A lone glycine sat in a loop at an otherwise helical site on the target, an anti-sigma factor antagonist from the Terrabacteria group. The starting design, a 77-residue minibinder, laid two helices across this site. Every structure here was predicted, and each verdict on binding was computed from the modelled interface rather than measured.

Target sequence: MNSSIRVIEPSGLFDSTQAPKFCHDIEQLLNNKVVTIVVDFKDVTFMDSSGLGALVQSLKITRATGVKLLLCSFNDQLKMLFELTGMDQVFEIFSGREELEQKIDPFSPNSD

Starting binder: MEEEREEEPEEERENEEELERLRRRLREARKKFRRVVKEYLSSGNEEDKKEIYSLIDLLLRTLEELLSLLRAARRSR

Each trial made substitutions in the running best, which at first was this starting binder.

## Trial 1: Y40D+K49A

Binder Y40, on helix 1, lay against target V56 and K60, while K49, on helix 2, touched target Q57. With Y40D+K49A, the design was far less likely to bind, by the model. No reliable pose emerged. Both side chains had shrunk, so lost packing was a plausible cause.

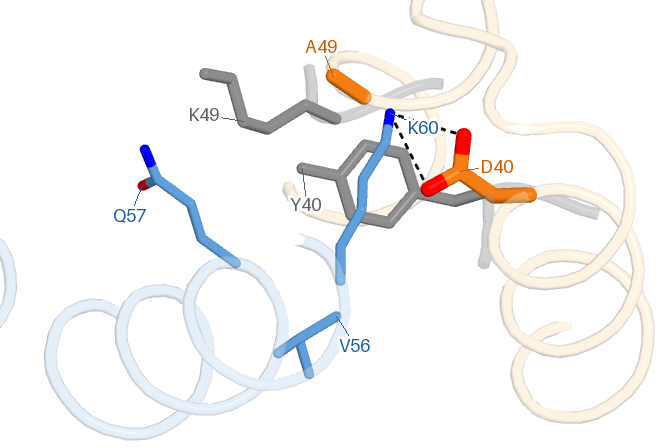
Binder Y40D+K49A, with old side chains in gray, new ones in orange, and target V56, Q57 and K60 in blue. Dashes in these pictures mark polar contacts in a single prediction; the description keeps to bonds found in a majority of the models.

## Trial 2: L41F+L60V

L41F+L60V enlarged a helix 1 leucine that met target L59 and K60, and shortened a helix 2 leucine that met target S49 and L81. The model judged binding less likely and could not place the binder with confidence. Either crowding at the first position or a gap at the second could have been responsible.

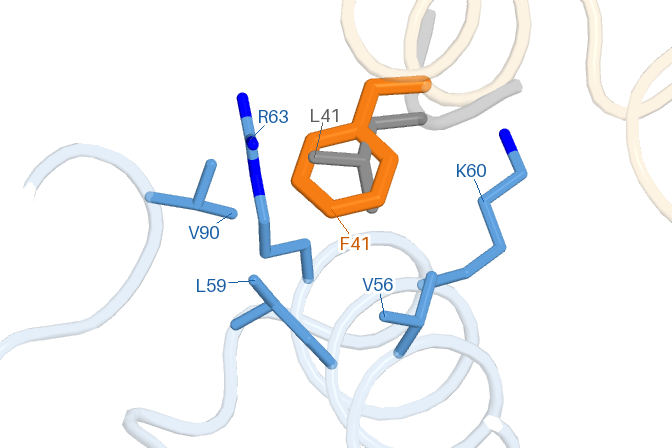
Binder L41F with target V56, L59, K60, R63 and V90.

## Trial 3: Y40A

Y40A alone removed the binder ring that covered target V56 and K60. Predicted binding became far less likely, and the pose was uncertain. A tyrosine can shield both a valine and the hydrocarbon stem of a lysine. Neither alanine nor the earlier aspartate offered such a surface, which suggested that the ring helped anchor the binder.

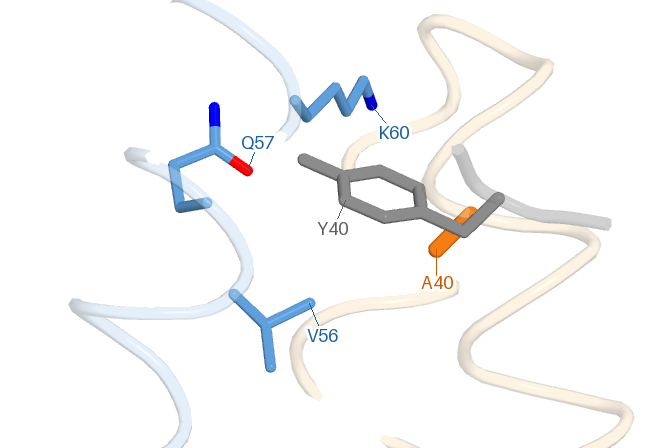
Binder Y40A beside target V56, Q57 and K60.

## Trial 4: R30L+L41M

Binder R30, on helix 1, hydrogen-bonded to the backbone of target E83 and L84 and rested on L84 and T85. Binder L41 touched target L59 and K60. R30L+L41M left the design far less likely to bind, by the model, with no dependable pose. A leucine side chain cannot donate hydrogen bonds, a possible explanation, although the methionine may also have contributed.

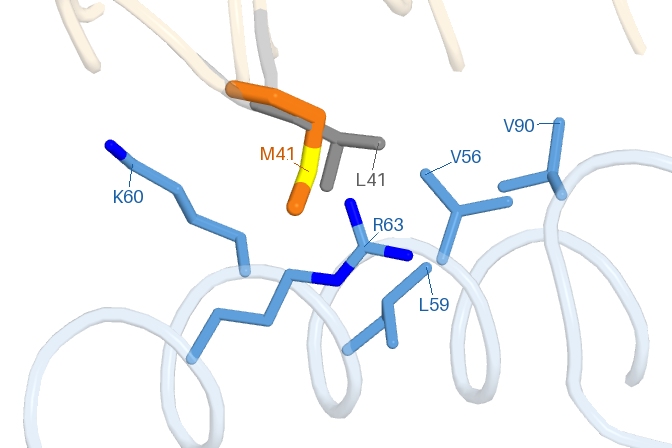
Binder L41M among target V56, L59, K60, R63 and V90.

## Trial 5: R30L+L60H

R30L+L60H again replaced the arginine bonded to the target's E83 and L84 backbone, now together with the leucine beside target S49 and L81. This design was less likely to bind, the model indicated, and its contacts could not be trusted. Besides giving up the arginine's bonds, it may have paid for setting a polar ring next to a target leucine.

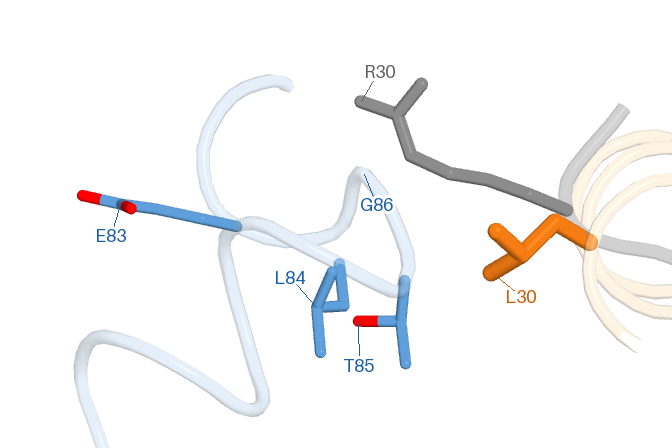
Binder R30L with target E83, L84, T85 and G86.

## Trial 6: L41Y+I56P

L41Y+I56P changed the leucine facing target L59 and K60 and a helix 2 isoleucine lying on target S49 and L52. By the model, the chance of binding fell, and no clear arrangement of the chains resulted. Proline lacks the backbone hydrogen that a helix relies on, so a distorted helix 2 was a reasonable guess, though its effect was not separated from the tyrosine's.

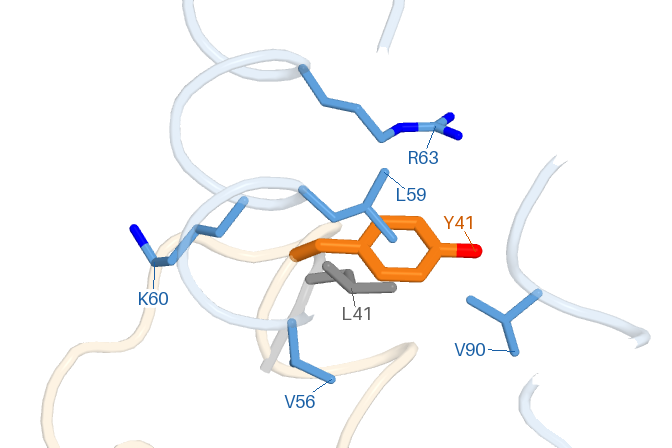
Binder L41Y near target V56, L59, K60, R63 and V90.

## Trial 7: F33Y+L63F

Binder F33, on helix 1, nestled against target T85 and M87, and binder L63, on helix 2, against target L84. F33Y+L63F made binding less likely in the model. The pose was too doubtful to interpret, but both substitutions added bulk, and this patch may have lacked room for a hydroxyl or another ring. The starting design remained the running best.

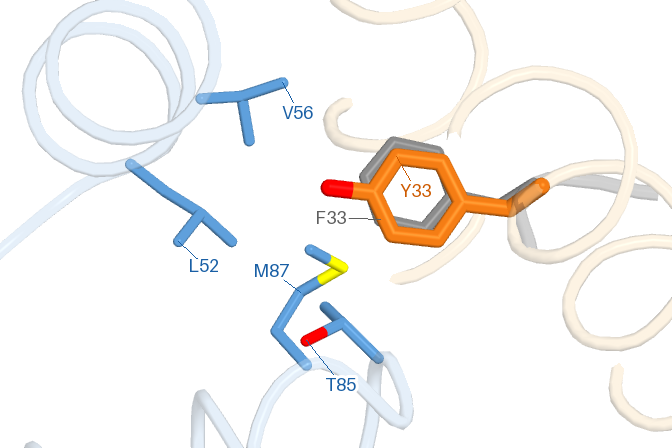
Binder F33Y with target L52, V56, T85 and M87.

## Trial 8: F33L+L41F

F33L+L41F removed the ring beside target T85 and M87 and introduced one where leucine had met target L59 and K60. The result was more likely to bind, by the model, and became the running best.

Binder L33 kept the old partners, while F41 reached target V56 and R63 as well as L59 and K60. Binder I56 picked up target T85, and binder L60 picked up target L84. Meanwhile, binder R30 lost its bond to target E83 and its packing against L84, and binder R34 left target G86. The broader reach of F41 may have helped, but L41F had also appeared in the rejected trial 2, so the credit belonged to the pair.

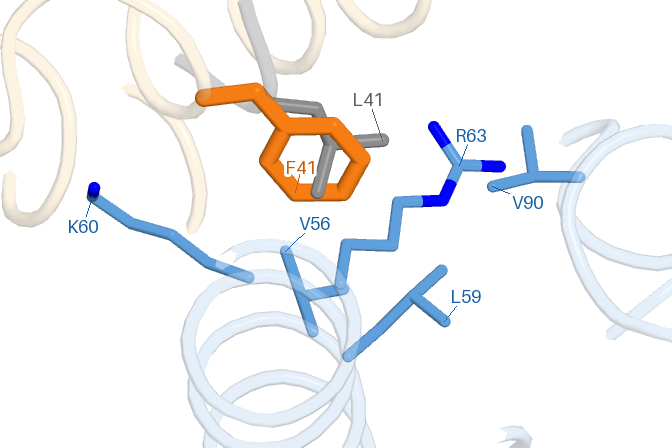
Binder L41F amid target V56, L59, K60, R63 and V90.

## Trial 9: R30K

In the new running best, binder R30 bonded to the backbone of target L84 and lay along T85 and G86. R30K preserved its positive charge. The model rated this design far less likely to bind. Lysine touched target L84, T85 and G86 but made no hydrogen bond. Other contacts shifted too, with binder Y40, I56 and L60 losing target V56, T85 and L84, respectively. Charge was apparently not enough without the reach and bonding geometry of arginine.

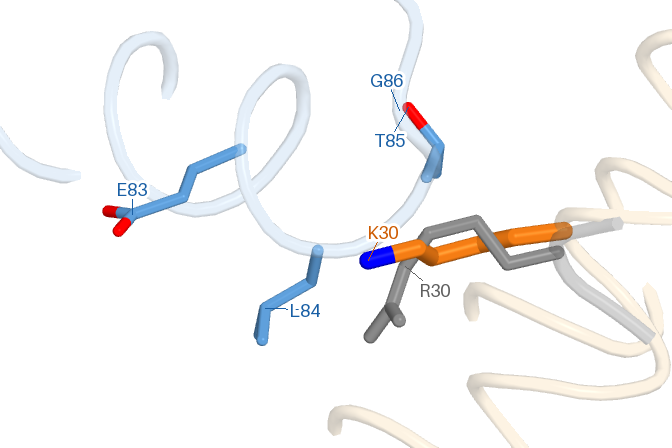
Binder R30K beside target E83, L84, T85 and G86.

## Trial 10: K49L+L59M

On helix 2, binder K49 now hydrogen-bonded to target Q57, and binder L59 pressed against target L84 and T85. K49L+L59M raised the modelled likelihood of binding, and both substitutions were carried forward. Binder L49 leaned on target Q57 in place of the bond, and M59 kept its predecessor's partners. Target L84 gained binder L26 but lost binder L60, and binder R30 slipped off target G86. An exposed hydrogen bond may have been worth little in competition with water, or flexible methionine may have fitted more easily.

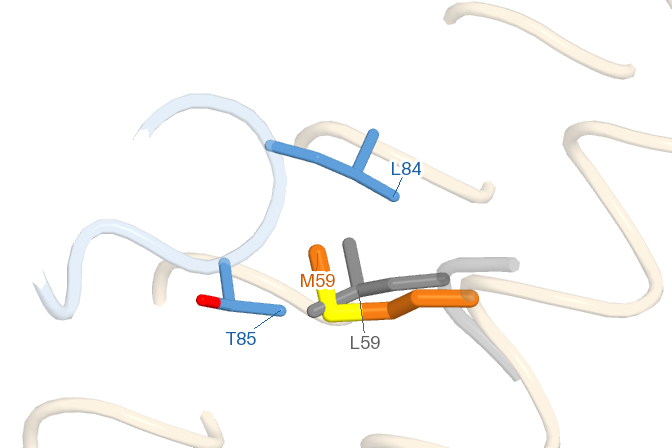
Binder L59M with target L84 and T85.

## Trial 11: D57A

D57A removed a helix 2 carboxylate that hydrogen-bonded to target S49. By the model, the design was about as likely to bind as before, so the running best stood. Alanine only grazed the serine, implying that the bond had contributed little.

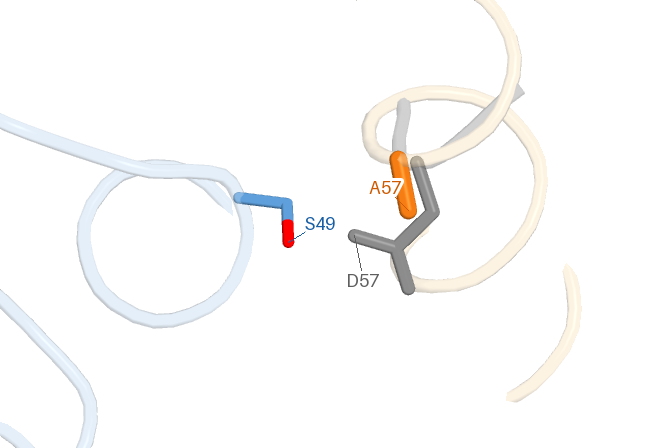
Binder D57A next to target S49.

## Trial 12: L63H

Binder L63 was in contact with target M80 and L84 when L63H exchanged it for a polar ring. Binding became more likely, according to the model, and H63 joined the running best. The histidine touched only target L84, and binder F41 lost target V56. These contacts did not explain the gain.

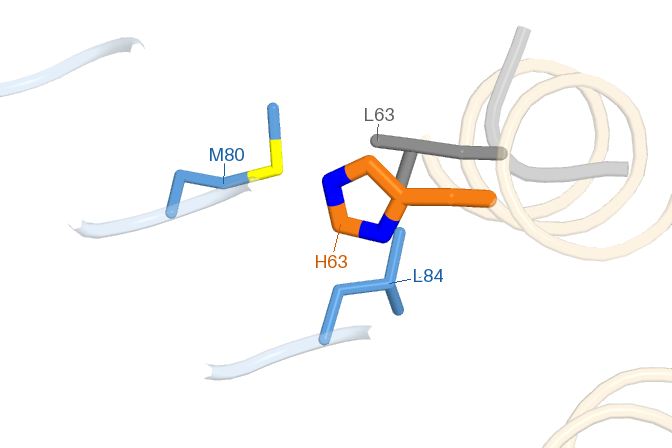
Binder L63H with target M80 and L84.

## Trial 13: I56V

I56V trimmed a carbon from the binder side chain resting on target S49 and L52. The predicted chance of binding hardly moved, and isoleucine was retained. Valine held those contacts and also met target T85, suggesting that either branched, nonpolar residue could fill this space.

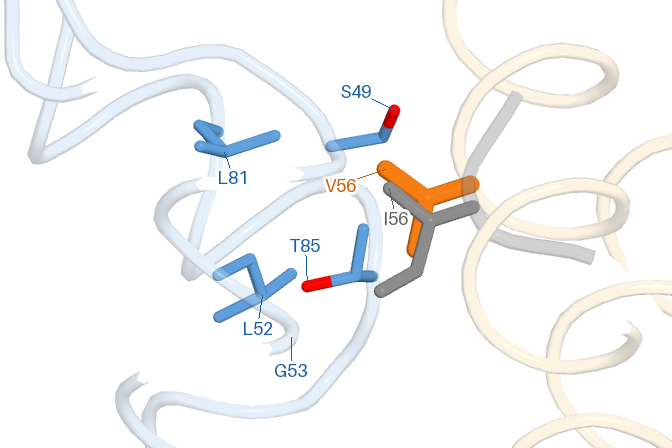
Binder I56V among target S49, L52, G53, L81 and T85.

## Trial 14: L26I+L49F

L26I+L49F altered a helix 1 leucine touching target L84 and the helix 2 leucine touching target Q57. The model found the design neither more nor less likely to bind, and neither substitution was kept. Binder I26 stayed on target L84, F49 moved to target G53, and binder L33 lost target T85. Both positions seemed tolerant, although opposing effects could have cancelled.

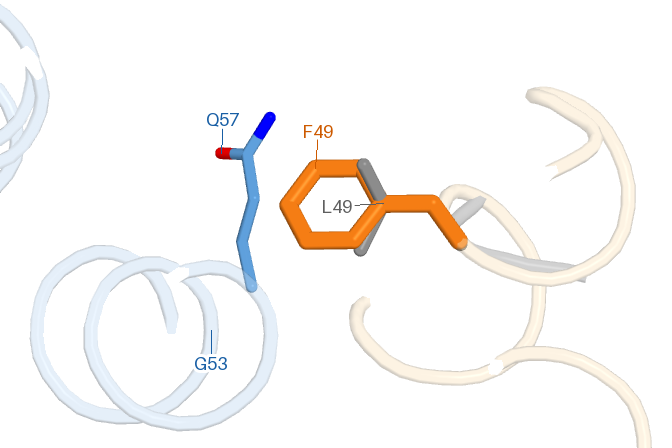
Binder L49F near target G53 and Q57.

## Trial 15: L49S+L60M

Binder L49 met target Q57, and binder L60 met target L81. After L49S+L60M, binding was about equally likely in the model, leaving the running best unchanged. The new serine had no consistent partner, whereas the methionine spread over target D48, S49 and L81, and binder F41 regained target V56. Those additions may have offset the loss, or the Q57 contact may have mattered little.

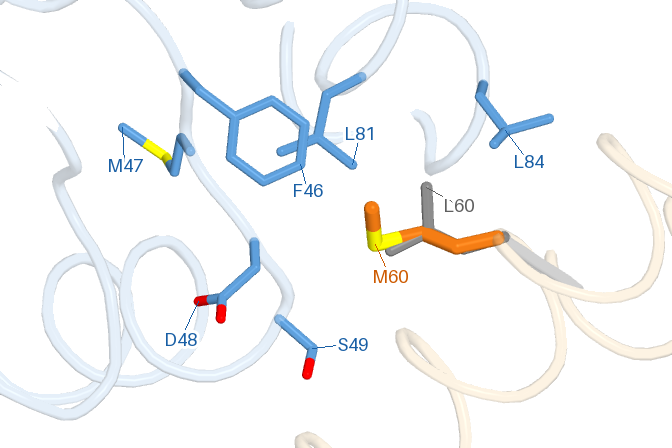
Binder L60M with target F46, M47, D48, S49, L81 and L84.

## Trial 16: F41N+D57E

F41N+D57E replaced the ring lying across target L59, K60 and R63 and lengthened the acid bonded to target S49. The design was far less likely to bind, by the model, and was set aside. Both new side chains merely brushed the target, and binder Y53 lost target S49 and S50. Since removing the D57 bond had been tolerated, the missing ring was the likelier cause, though glutamate could have disturbed its neighbours.

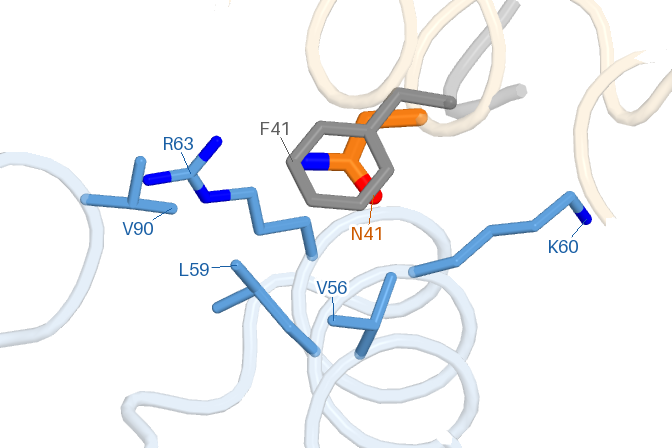
Binder F41N beside target V56, L59, K60, R63 and V90.

## Trial 17: D57A

D57A again removed the side chain bonded to target S49, this time in a binder carrying H63. The modelled likelihood of binding stayed about level, and D57 remained. Alanine scarcely reached the serine, while binder Y53 gained a hydrogen bond to the backbone of target A54. As before, the aspartate's bond appeared dispensable.

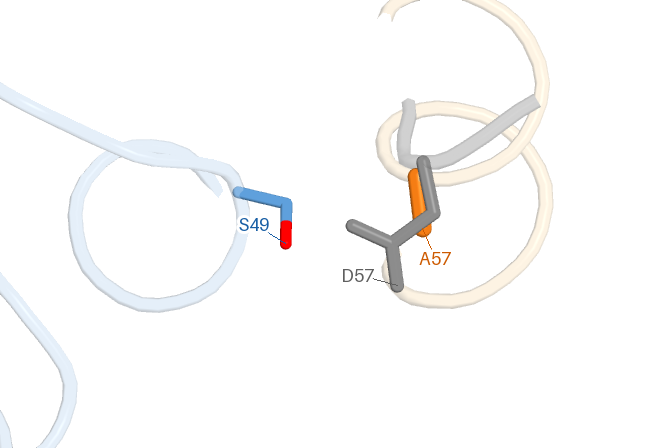
Binder D57A with target S49.

## Trial 18: R30L+H63T

Binder R30 bonded to the backbone of target L84 and touched T85 and G86, while binder H63 rested on target L84. With R30L+H63T, the model considered binding far less likely, and the pair was dropped. Threonine still met target L84, but leucine retained only target T85. The lost backbone bond was the probable cause, consistent with R30K, although H63T was never tested alone.

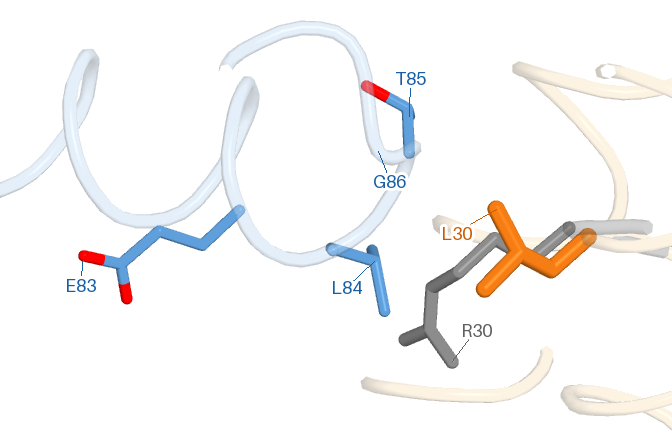
Binder R30L near target E83, L84, T85 and G86.

## What the predictions favored

The overall best design came from trial 12 and carried F33L+L41F+K49L+L59M+L63H. By the model, it was far more likely to bind than the start, and its interface was predicted with confidence.

Final binder: MEEEREEEPEEERENEEELERLRRRLREARKKLRRVVKEYFSSGNEEDLKEIYSLIDLMLRTHEELLSLLRAARRSR

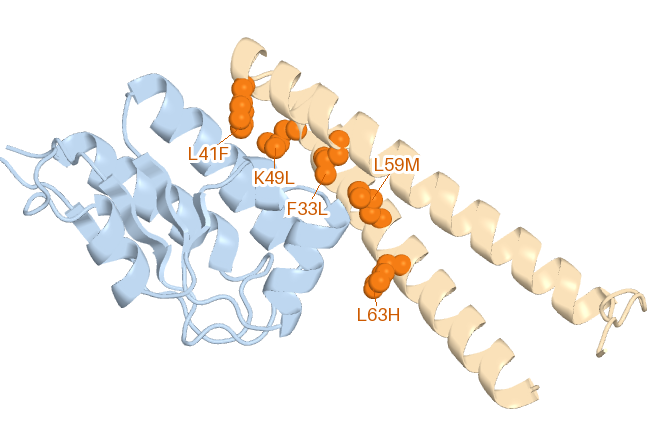
The whole final complex, with the target in pale blue, the binder in pale orange and the side chains that differ from the start as orange spheres.

On helix 1, the predictions most clearly favored arginine at binder position 30, bonded to the backbone of target L84 near the glycine loop, and tyrosine at 40, covering target V56 and K60. Single substitutions supported both. They also favored leucine at 33, against target T85 and M87, paired with phenylalanine at 41, across target L59, K60 and R63.

Helix 2 allowed more variety. The predictions accepted isoleucine or valine at binder position 56, beside target L52, and aspartate or alanine at 57. They preferred leucine at 49 together with methionine at 59, and histidine over leucine at 63, next to target L84. At binder position 60, leucine suited target L81, and methionine was tolerated as part of a pair.

The main things to avoid, by the model, were replacing binder R30, even with lysine, and stripping the ring from Y40. On the weaker evidence of paired substitutions, the predictions also disfavored a small polar residue at binder position 41, proline at 56, valine or histidine at 60, and added bulk at 33 and 63 together.